Mutational analysis of a minibinder against 4a-hydroxytetrahydrobiopterin dehydratase

The target was 4a-hydroxytetrahydrobiopterin dehydratase from a Marinimicrobia bacterium, and the sequence used may represent one domain of the protein.

Target sequence: MLISPDEINKSLASHGWDYAEKKISKSFTFDAYMEGIQFVQKIAVLAEAQNHHPDINIGWCKVGISITSHDLGGVSTKCVNLALGIDNIMEA

The site was a largely helical surface formed by two stretches of the target. One contributed Q38, Q41, K42, V45, L46, A49 and Q50, and the other N81, L84, G85, N88 and I89, with A92 in an adjoining loop. The binder was a helical miniprotein of 94 residues.

Starting sequence: SLAKAKKLRAENAELLRQKKALLKEIQELGKDSKDPAVVGGVLKADIYYTAMAVFTKIAVENAPPDDEDLFQDIKDKLEDLKKKMEDFKAKLLN

This is the structural model for those sequences.
């Protein structure tokens, strides 16, 4: 189900996720390139398990994540769950 | 039912504990290896365990507590992961 901007903010703003243009995004930085790659691999397994997938941009020691529900035209509960899961992977 | 879902959640928590211990064994067995197959397999075990542990945590925190199908699906995935990790451990011992 789609979530209002206020609800998105309650769930995610303290976790560093930005809301804009009907999607949520966050950038993560690493001390080594391969740490970012392993982070992406963990996200991929989580995304398959949740059946909801992000857009991922991989740069030098930096990973940008963008999440939306294209079929619903905005940020859904699946988007929030995936974002929280990604934060948990980073902290593991 | 709620009772069945609670049982599944308890079983999943135990499976995760067992897999965390199994991951540590795999990491210890492969810690000094420079063999790409061993290095890669140890990394794959960590990747899958970490992702599935997070998946399970998010499900417990955010899904309906009586969702038997979800928690059964998690159990099936955790059992599959256990089999793959045990098979890999067996290769390390050979």
């Amino acid at each position: 189900m789609l979530i209002s901007p206020d609800e998105i903010n309650k769930s995610l703003a303290s976790h560093g996720w930005d809301y804009a243009e009907k999607k949520i995004s966050k950038s993560f930085t690493f001390d080594a390139y391969m740490e970012g790659i392993q982070f992406v691999q963990k996200i991929a397994v989580l995304a398959e398990a949740q059946n909801h997938h992000p857009d991922i941009n991989i740069g030098w020691c930096k990973v940008g994540i963008s999440i939306t529900s294209h079929d619903l035209g905005g940020v859904s509960t699946k988007c929030v769950n995936l974002a929280l899961g990604i934060d948990n992977i980073m902290e593991a | 039912s709620l009772a069945k879902a609670k049982k599944l959640r308890a079983e999943n928590a135990e499976l995760l504990r067992q897999k965390k211990a199994l991951l540590k064994e795999i990491q210890e067995l492969g810690k000094d290896s420079k063999d790409p197959a061993v290095v890669g397999g140890v990394l794959k075990a960590d990747i899958y365990y970490t992702a599935m542990a997070v998946f399970t945590k998010i499900a417990v925190e955010n899904a309906p507590p009586d969702d038997e199908d979800l928690f059964q699906d998690i159990k099936d995935k955790l059992e599959d992961l256990k089999k793959k990790m045990e098979d890999f451990k067996a290769k390390l011992l050979n």

The starting design met the site mainly through its second helix, with K77 reaching in from the third. Each variant was made from, and compared with, the best design so far, here called the working design. All structures and outcomes were the judgements of a prediction model, and none was measured in a laboratory.

1. The mutation K77I, in the binder's third helix, was predicted to bind worse. Lysine had rested against target A49, whereas isoleucine found no lasting contact. The long, flexible lysine probably spanned a gap that a shorter, branched side chain could not, and the starting sequence remained the working design.

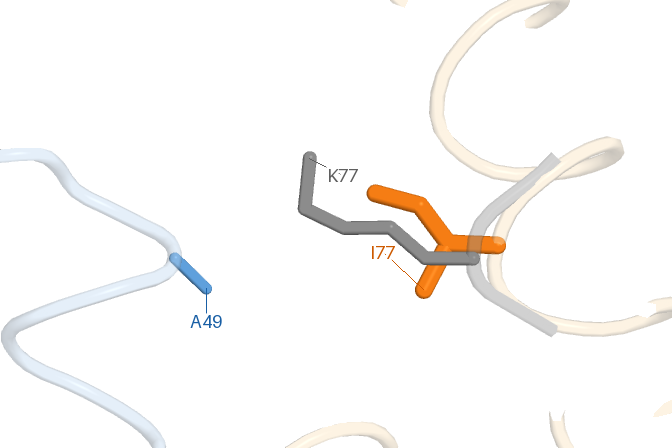
Binder mutation K77I beside target A49, with the old side chain in gray, the new one in orange and the target residue in blue. Each close-up shows one of several predicted models, with close polar atoms joined by dashes; the text goes by what most predictions agree on, which may be fewer bonds.

2. With L43F, in the second helix, the design came out behind in the prediction. Leucine and phenylalanine both lay against target Q38, so the aromatic ring added bulk beside a polar residue without gaining a new partner. The contacts did not otherwise explain the decline.

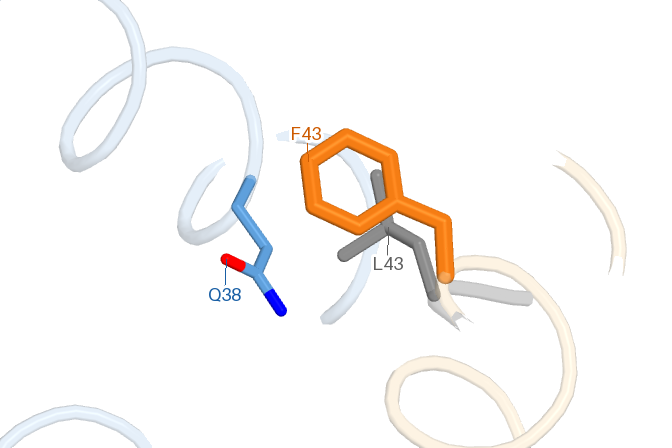
Binder mutation L43F beside target Q38.

3. Combining I47Q and F55M in the second helix gave a far poorer predicted binder. Binder I47 had lain against target Q41 and K42; glutamine kept the K42 contact and formed a hydrogen bond to Q41. Binder F55 had covered target L46, A49 and Q50, but methionine reached only the last two. Elsewhere, binder L43 parted from target Q38, and binder A51 from target K42. The new hydrogen bond apparently did not make up for the lost packing, although this variant could not separate the two mutations.

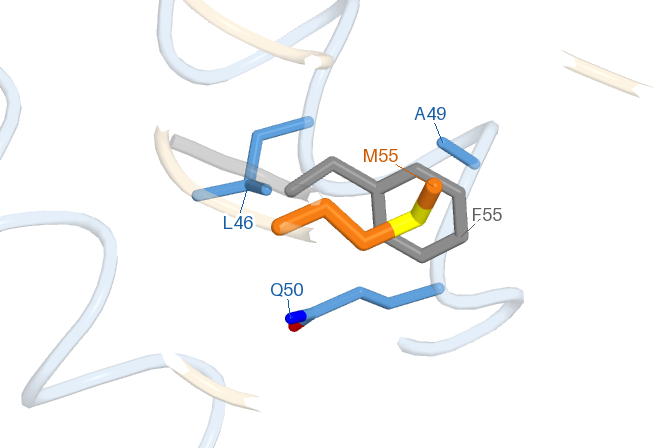
Binder mutation F55M with target L46, A49 and Q50.

4. When D46Y and N62H were introduced into the second helix, the modelled interface deteriorated sharply. Binder D46 had formed a salt bridge with target K42, while binder N62 had only grazed target N81. The mutated binder could no longer be placed reliably on the target. Removal of the charge pair was a plausible cause, but a contribution from the histidine could not be excluded.

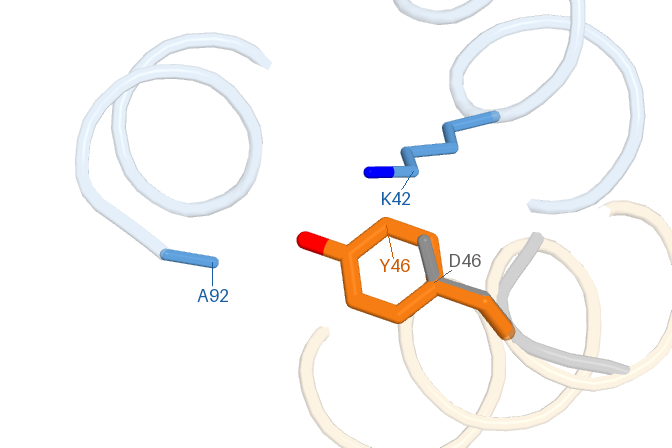
Binder mutation D46Y, laid onto the earlier design's pose, with target K42 and A92.

5. The variant carrying T50L and K57R was predicted to bind much worse. In the working design's second helix, T50 sat against target K42, and K57 both touched and hydrogen-bonded to target N88. Each replacement was larger than the original and may have crowded the interface, but the binding geometry was too uncertain for new contacts to be read.

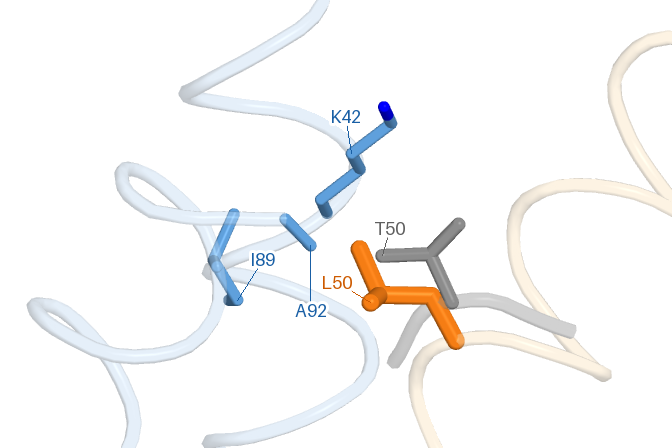
Binder mutation T50L with target K42, I89 and A92.

6. A different pair at the same positions, T50E and K57Y, came out far behind in the prediction. Glutamate might in principle have paired with target K42, yet no dependable arrangement of the complex emerged. The variant had given up both the compact threonine and the lysine amine that bonded to target N88, and either loss could have mattered.

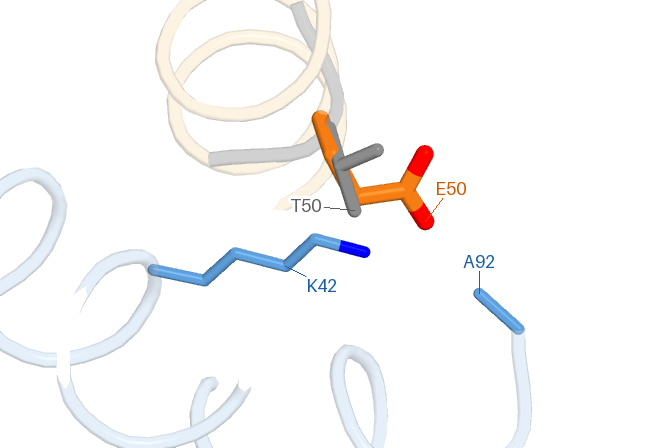
Binder mutation T50E with target K42 and A92.

7. On its own, V54L made the design a much poorer predicted binder. Binder V54 occupied the middle of the interface, touching target L46, G85, N88 and I89 and so linking both stretches of the site. With leucine, the binder had no well-defined position. A glycine such as target G85 lets a neighbouring helix approach closely, and the space there probably could not accommodate even one more carbon.

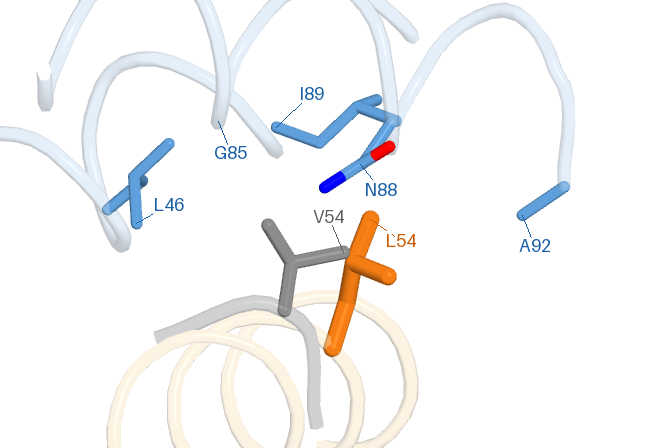
Binder mutation V54L among target L46, G85, N88, I89 and A92.

8. The modelled interface deteriorated greatly with I47L and K57L, and the binder's placement became unreliable. The first mutation preserved hydrophobicity but moved the branch point of the side chain facing target Q41 and K42. The second removed the group that had donated a hydrogen bond to target N88. The effects of shape and polarity could not be told apart.

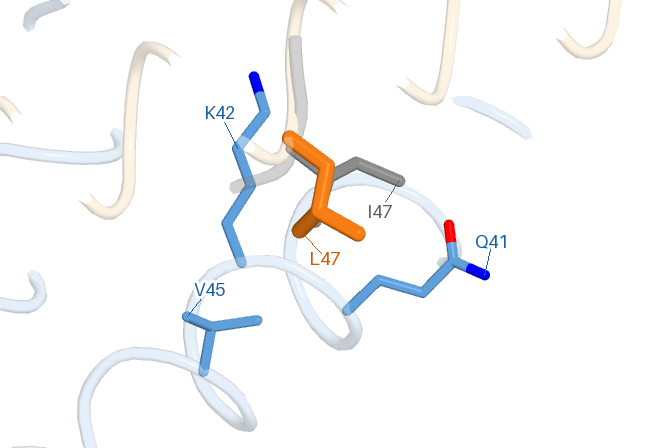
Binder mutation I47L with target Q41, K42 and V45.

9. Tested singly, K57R was predicted to bind worse. Arginine kept the positive charge, the hydrogen bond and the packing against target N88, so the contacts offered no clear explanation. The decline was smaller than in variant 5, which suggested that T50L had added to the damage there.

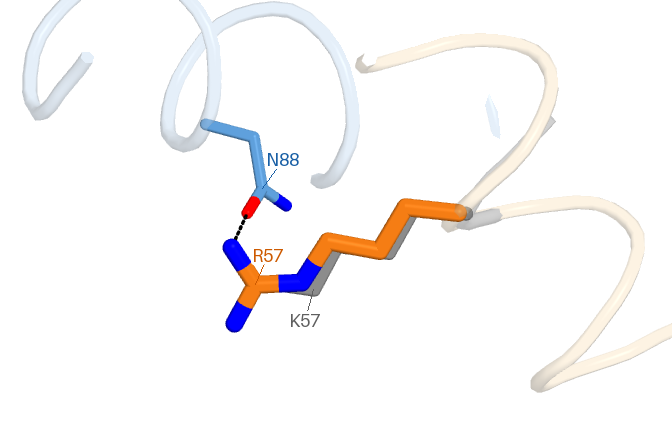
Binder mutation K57R beside target N88.

10. Together, D46N and T50S left the design far behind in the prediction. Both original residues had engaged target K42, and the variant could not be docked with any certainty. Asparagine resembles aspartate but lacks its charge, and serine is threonine without a methyl group. One or both of these small features therefore seemed important around the target lysine.

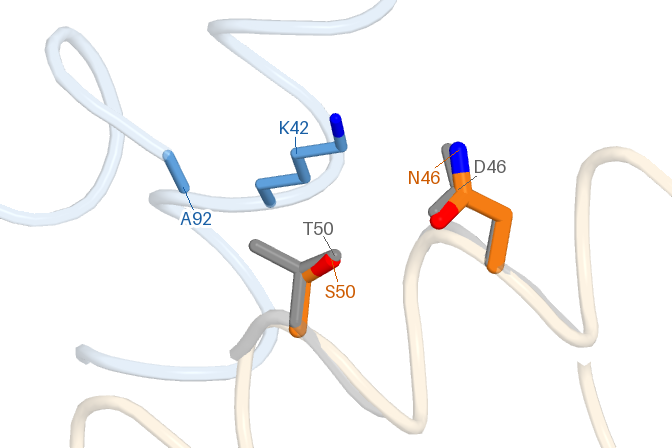
Binder mutations T50S and D46N, laid onto the earlier design's pose, with target K42 and A92.

11. The single mutation I47Q produced a far poorer predicted binder. No trustworthy complex was obtained, so the hydrogen bond seen in variant 3 could not be confirmed. Target Q41 and K42 have polar tips but hydrocarbon stems, and isoleucine probably suited this position because it fitted against those stems.

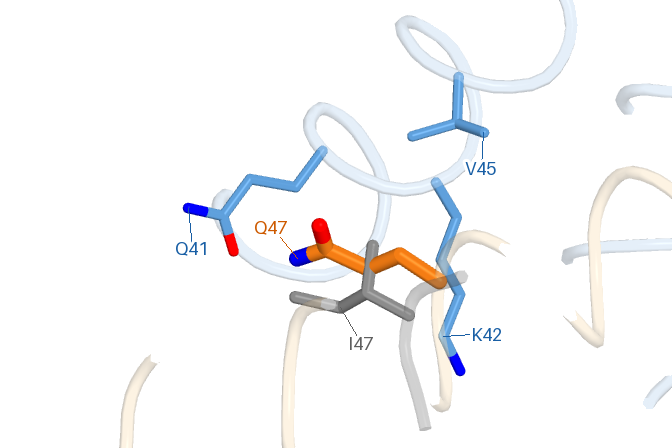
Binder mutation I47Q with target Q41, K42 and V45.

12. With D46L, the design was predicted to bind far worse. Leucine could not reproduce the aspartate's salt bridge to target K42, and the binding mode became uncertain. Tyrosine, asparagine and leucine at this binder position had all removed a negative charge, making that the likeliest common cause, although only leucine was tested alone.

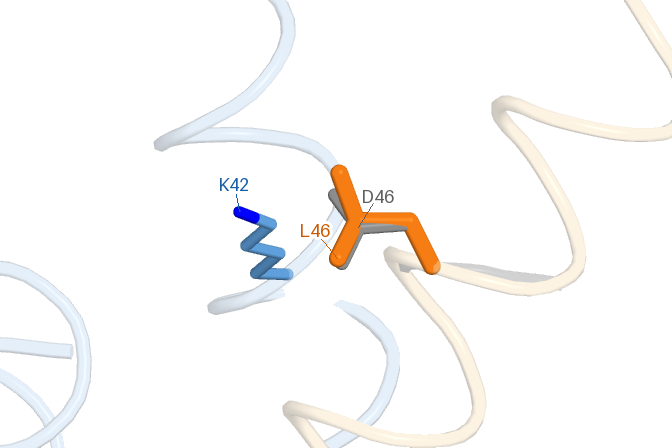
Binder mutation D46L, laid onto the earlier design's pose, with target K42.

13. The second-helix pair L43Q and A59G came out ahead in the prediction. Binder L43 had leaned on target Q38, but glutamine made no persistent contact, and neither alanine nor glycine did so at binder position 59. The contacts thus did not explain the gain. A polar residue may have suited the rim of the interface, but neither mutation could be credited alone. Both were carried forward into the working design.

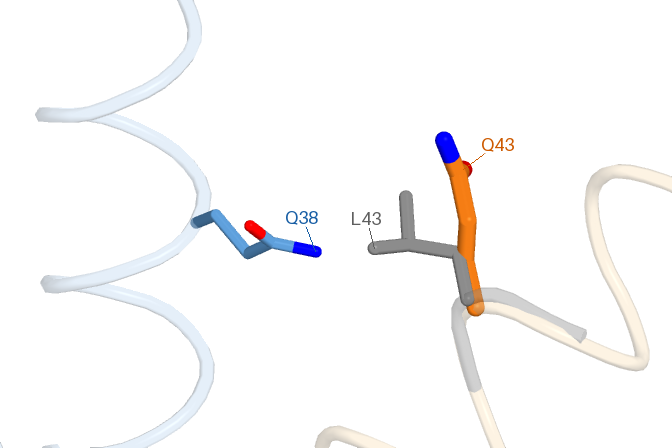
Binder mutation L43Q beside target Q38.

14. Introducing F55E caused the modelled interface to deteriorate severely. Where phenylalanine had covered target L46, A49 and Q50, glutamate merely brushed L46 and A49, and binder K77 also lost its contact with A49. A charged carboxylate was presumably a poor match for this largely nonpolar patch.

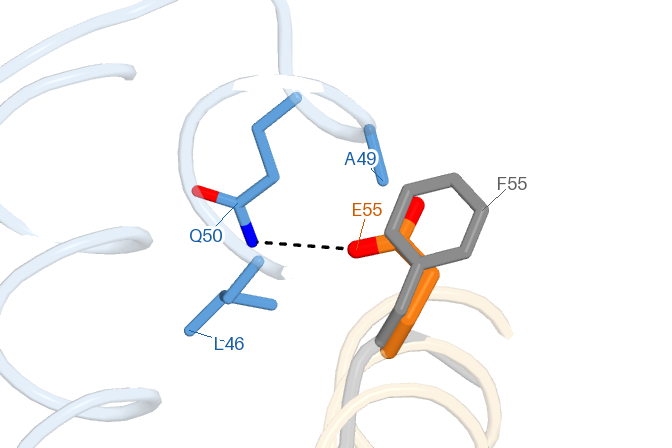
Binder mutation F55E with target L46, A49 and Q50.

15. The combination of T50D and V54L was a much poorer predicted binder, with no reliable position on the target. Aspartate offered a negative charge near target K42, while leucine again enlarged the side chain facing target G85. V54L had been enough to cause a similar loss in variant 7, so little could be concluded about T50D except that it provided no rescue.

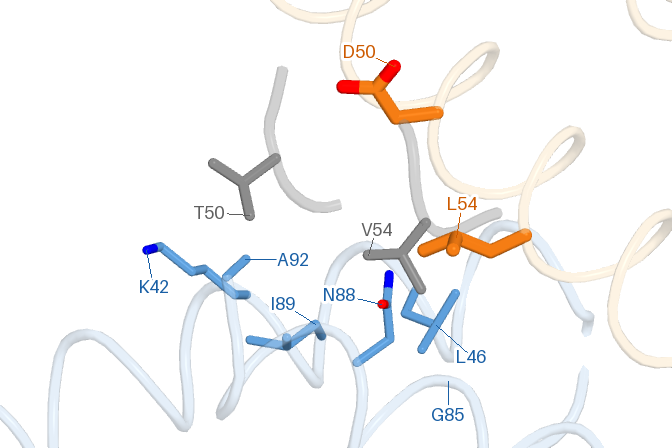
Binder mutations V54L and T50D with target K42, L46, G85, N88, I89 and A92.

16. A variant bearing F55W and K57E came out far behind in the prediction. Tryptophan preserved the contacts with target L46, A49 and Q50, but glutamate lost the hydrogen bond to target N88, and binder K77 no longer met target A49. The charge reversal at binder position 57 was a plausible cause, though the larger ring might also have disturbed its neighbours.

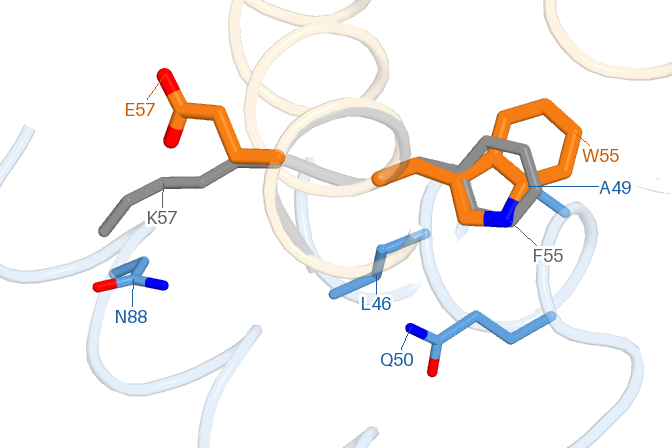
Binder mutations F55W and K57E with target L46, A49, Q50 and N88.

17. The mutation F55V was predicted to bind much worse. Valine still touched target L46 and A49 but fell short of Q50, and the adjacent binder V54 lost its contact with target L46. Hydrophobicity alone therefore seemed insufficient at position 55, where the reach and flat face of phenylalanine probably mattered too.

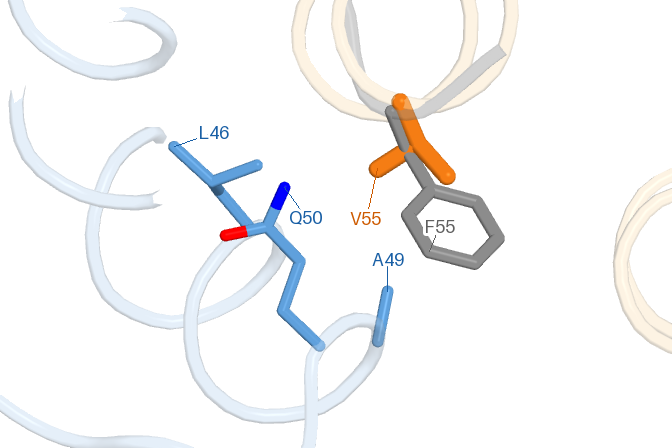
Binder mutation F55V with target L46, A49 and Q50.

18. With K19I, in the binder's first helix, the modelled interface improved. Neither lysine nor isoleucine made sustained contact with the target, so the contacts did not account for the result. An indirect effect on the binder's own helical bundle was one possibility. K19I joined L43Q and A59G in the working design.

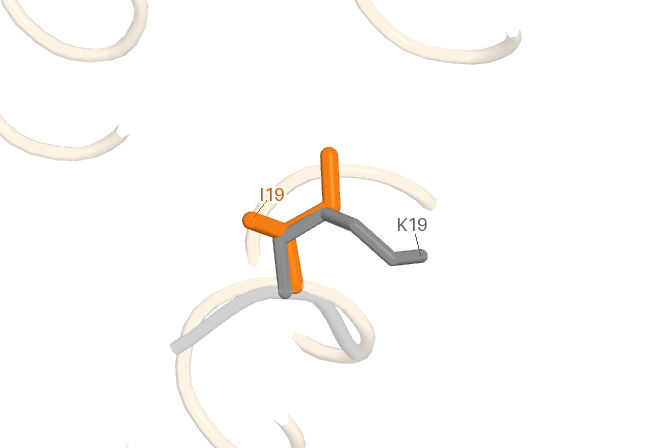
Binder mutation K19I, with no target residue near enough to be drawn.

19. The third-helix mutation E79A left predicted binding essentially unchanged. This position did not engage the target before or after the change, consistent with its charge mattering little to the interface. The mutation was not carried forward.

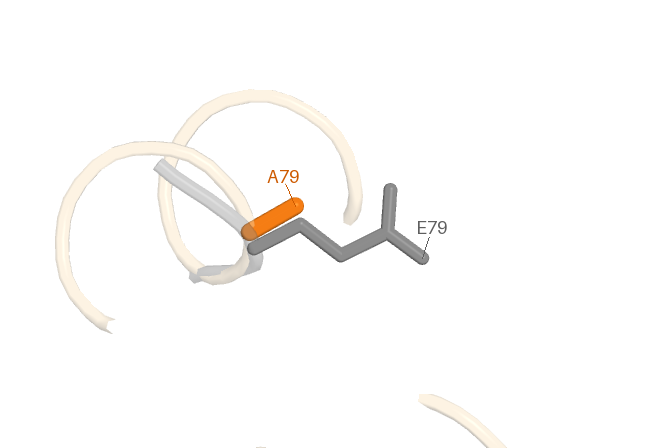
Binder mutation E79A, with no target residue near enough to be drawn.

The best design overall was variant 18, which carried K19I, L43Q and A59G. It was predicted to bind far better than the starting design, and its interface was modelled with confidence.

Final sequence: SLAKAKKLRAENAELLRQIKALLKEIQELGKDSKDPAVVGGVQKADIYYTAMAVFTKIGVENAPPDDEDLFQDIKDKLEDLKKKMEDFKAKLLN

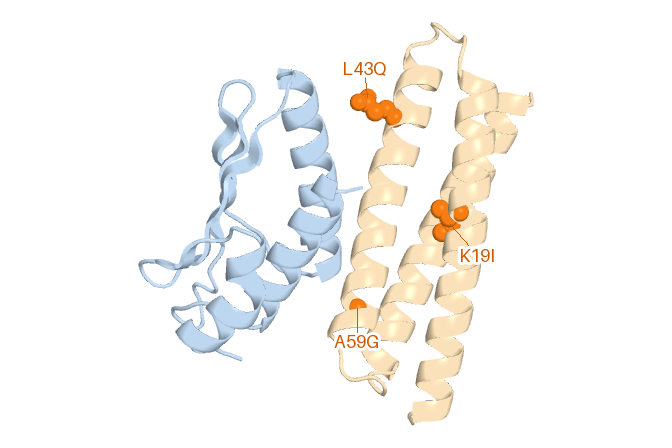
The whole final complex, with the target in pale blue, the binder in pale orange and the side chains that differ from the start as orange spheres.

For this target, the predictions favored a binder helix with a closely fitted hydrophobic core. That meant isoleucine at binder position 47 against target Q41 and K42, a small valine at 54 against target L46, G85, N88 and I89, and phenylalanine at 55 across target L46, A49 and Q50. In the final model, binder Y48 met target V45, binder A51 met target V45 and L46, and binder I58 met target N81, L84 and G85, although these three positions were never varied.

Around that core, the predictions favored a lysine at binder position 57 to hydrogen-bond with target N88, and a long lysine at 77 to reach target A49. Near target K42 they favored keeping a compact threonine at 50, which was only ever changed alongside another residue, and an aspartate at 46, although its salt bridge was not among the final model's contacts. They argued against enlarging binder position 54, shrinking or charging 55, making 47 polar, neutralizing 46, placing phenylalanine at 43, or exchanging K57 even for arginine. The predicted gains came from mutations that left the core residues in place and whose new residues made no steady contact with the target.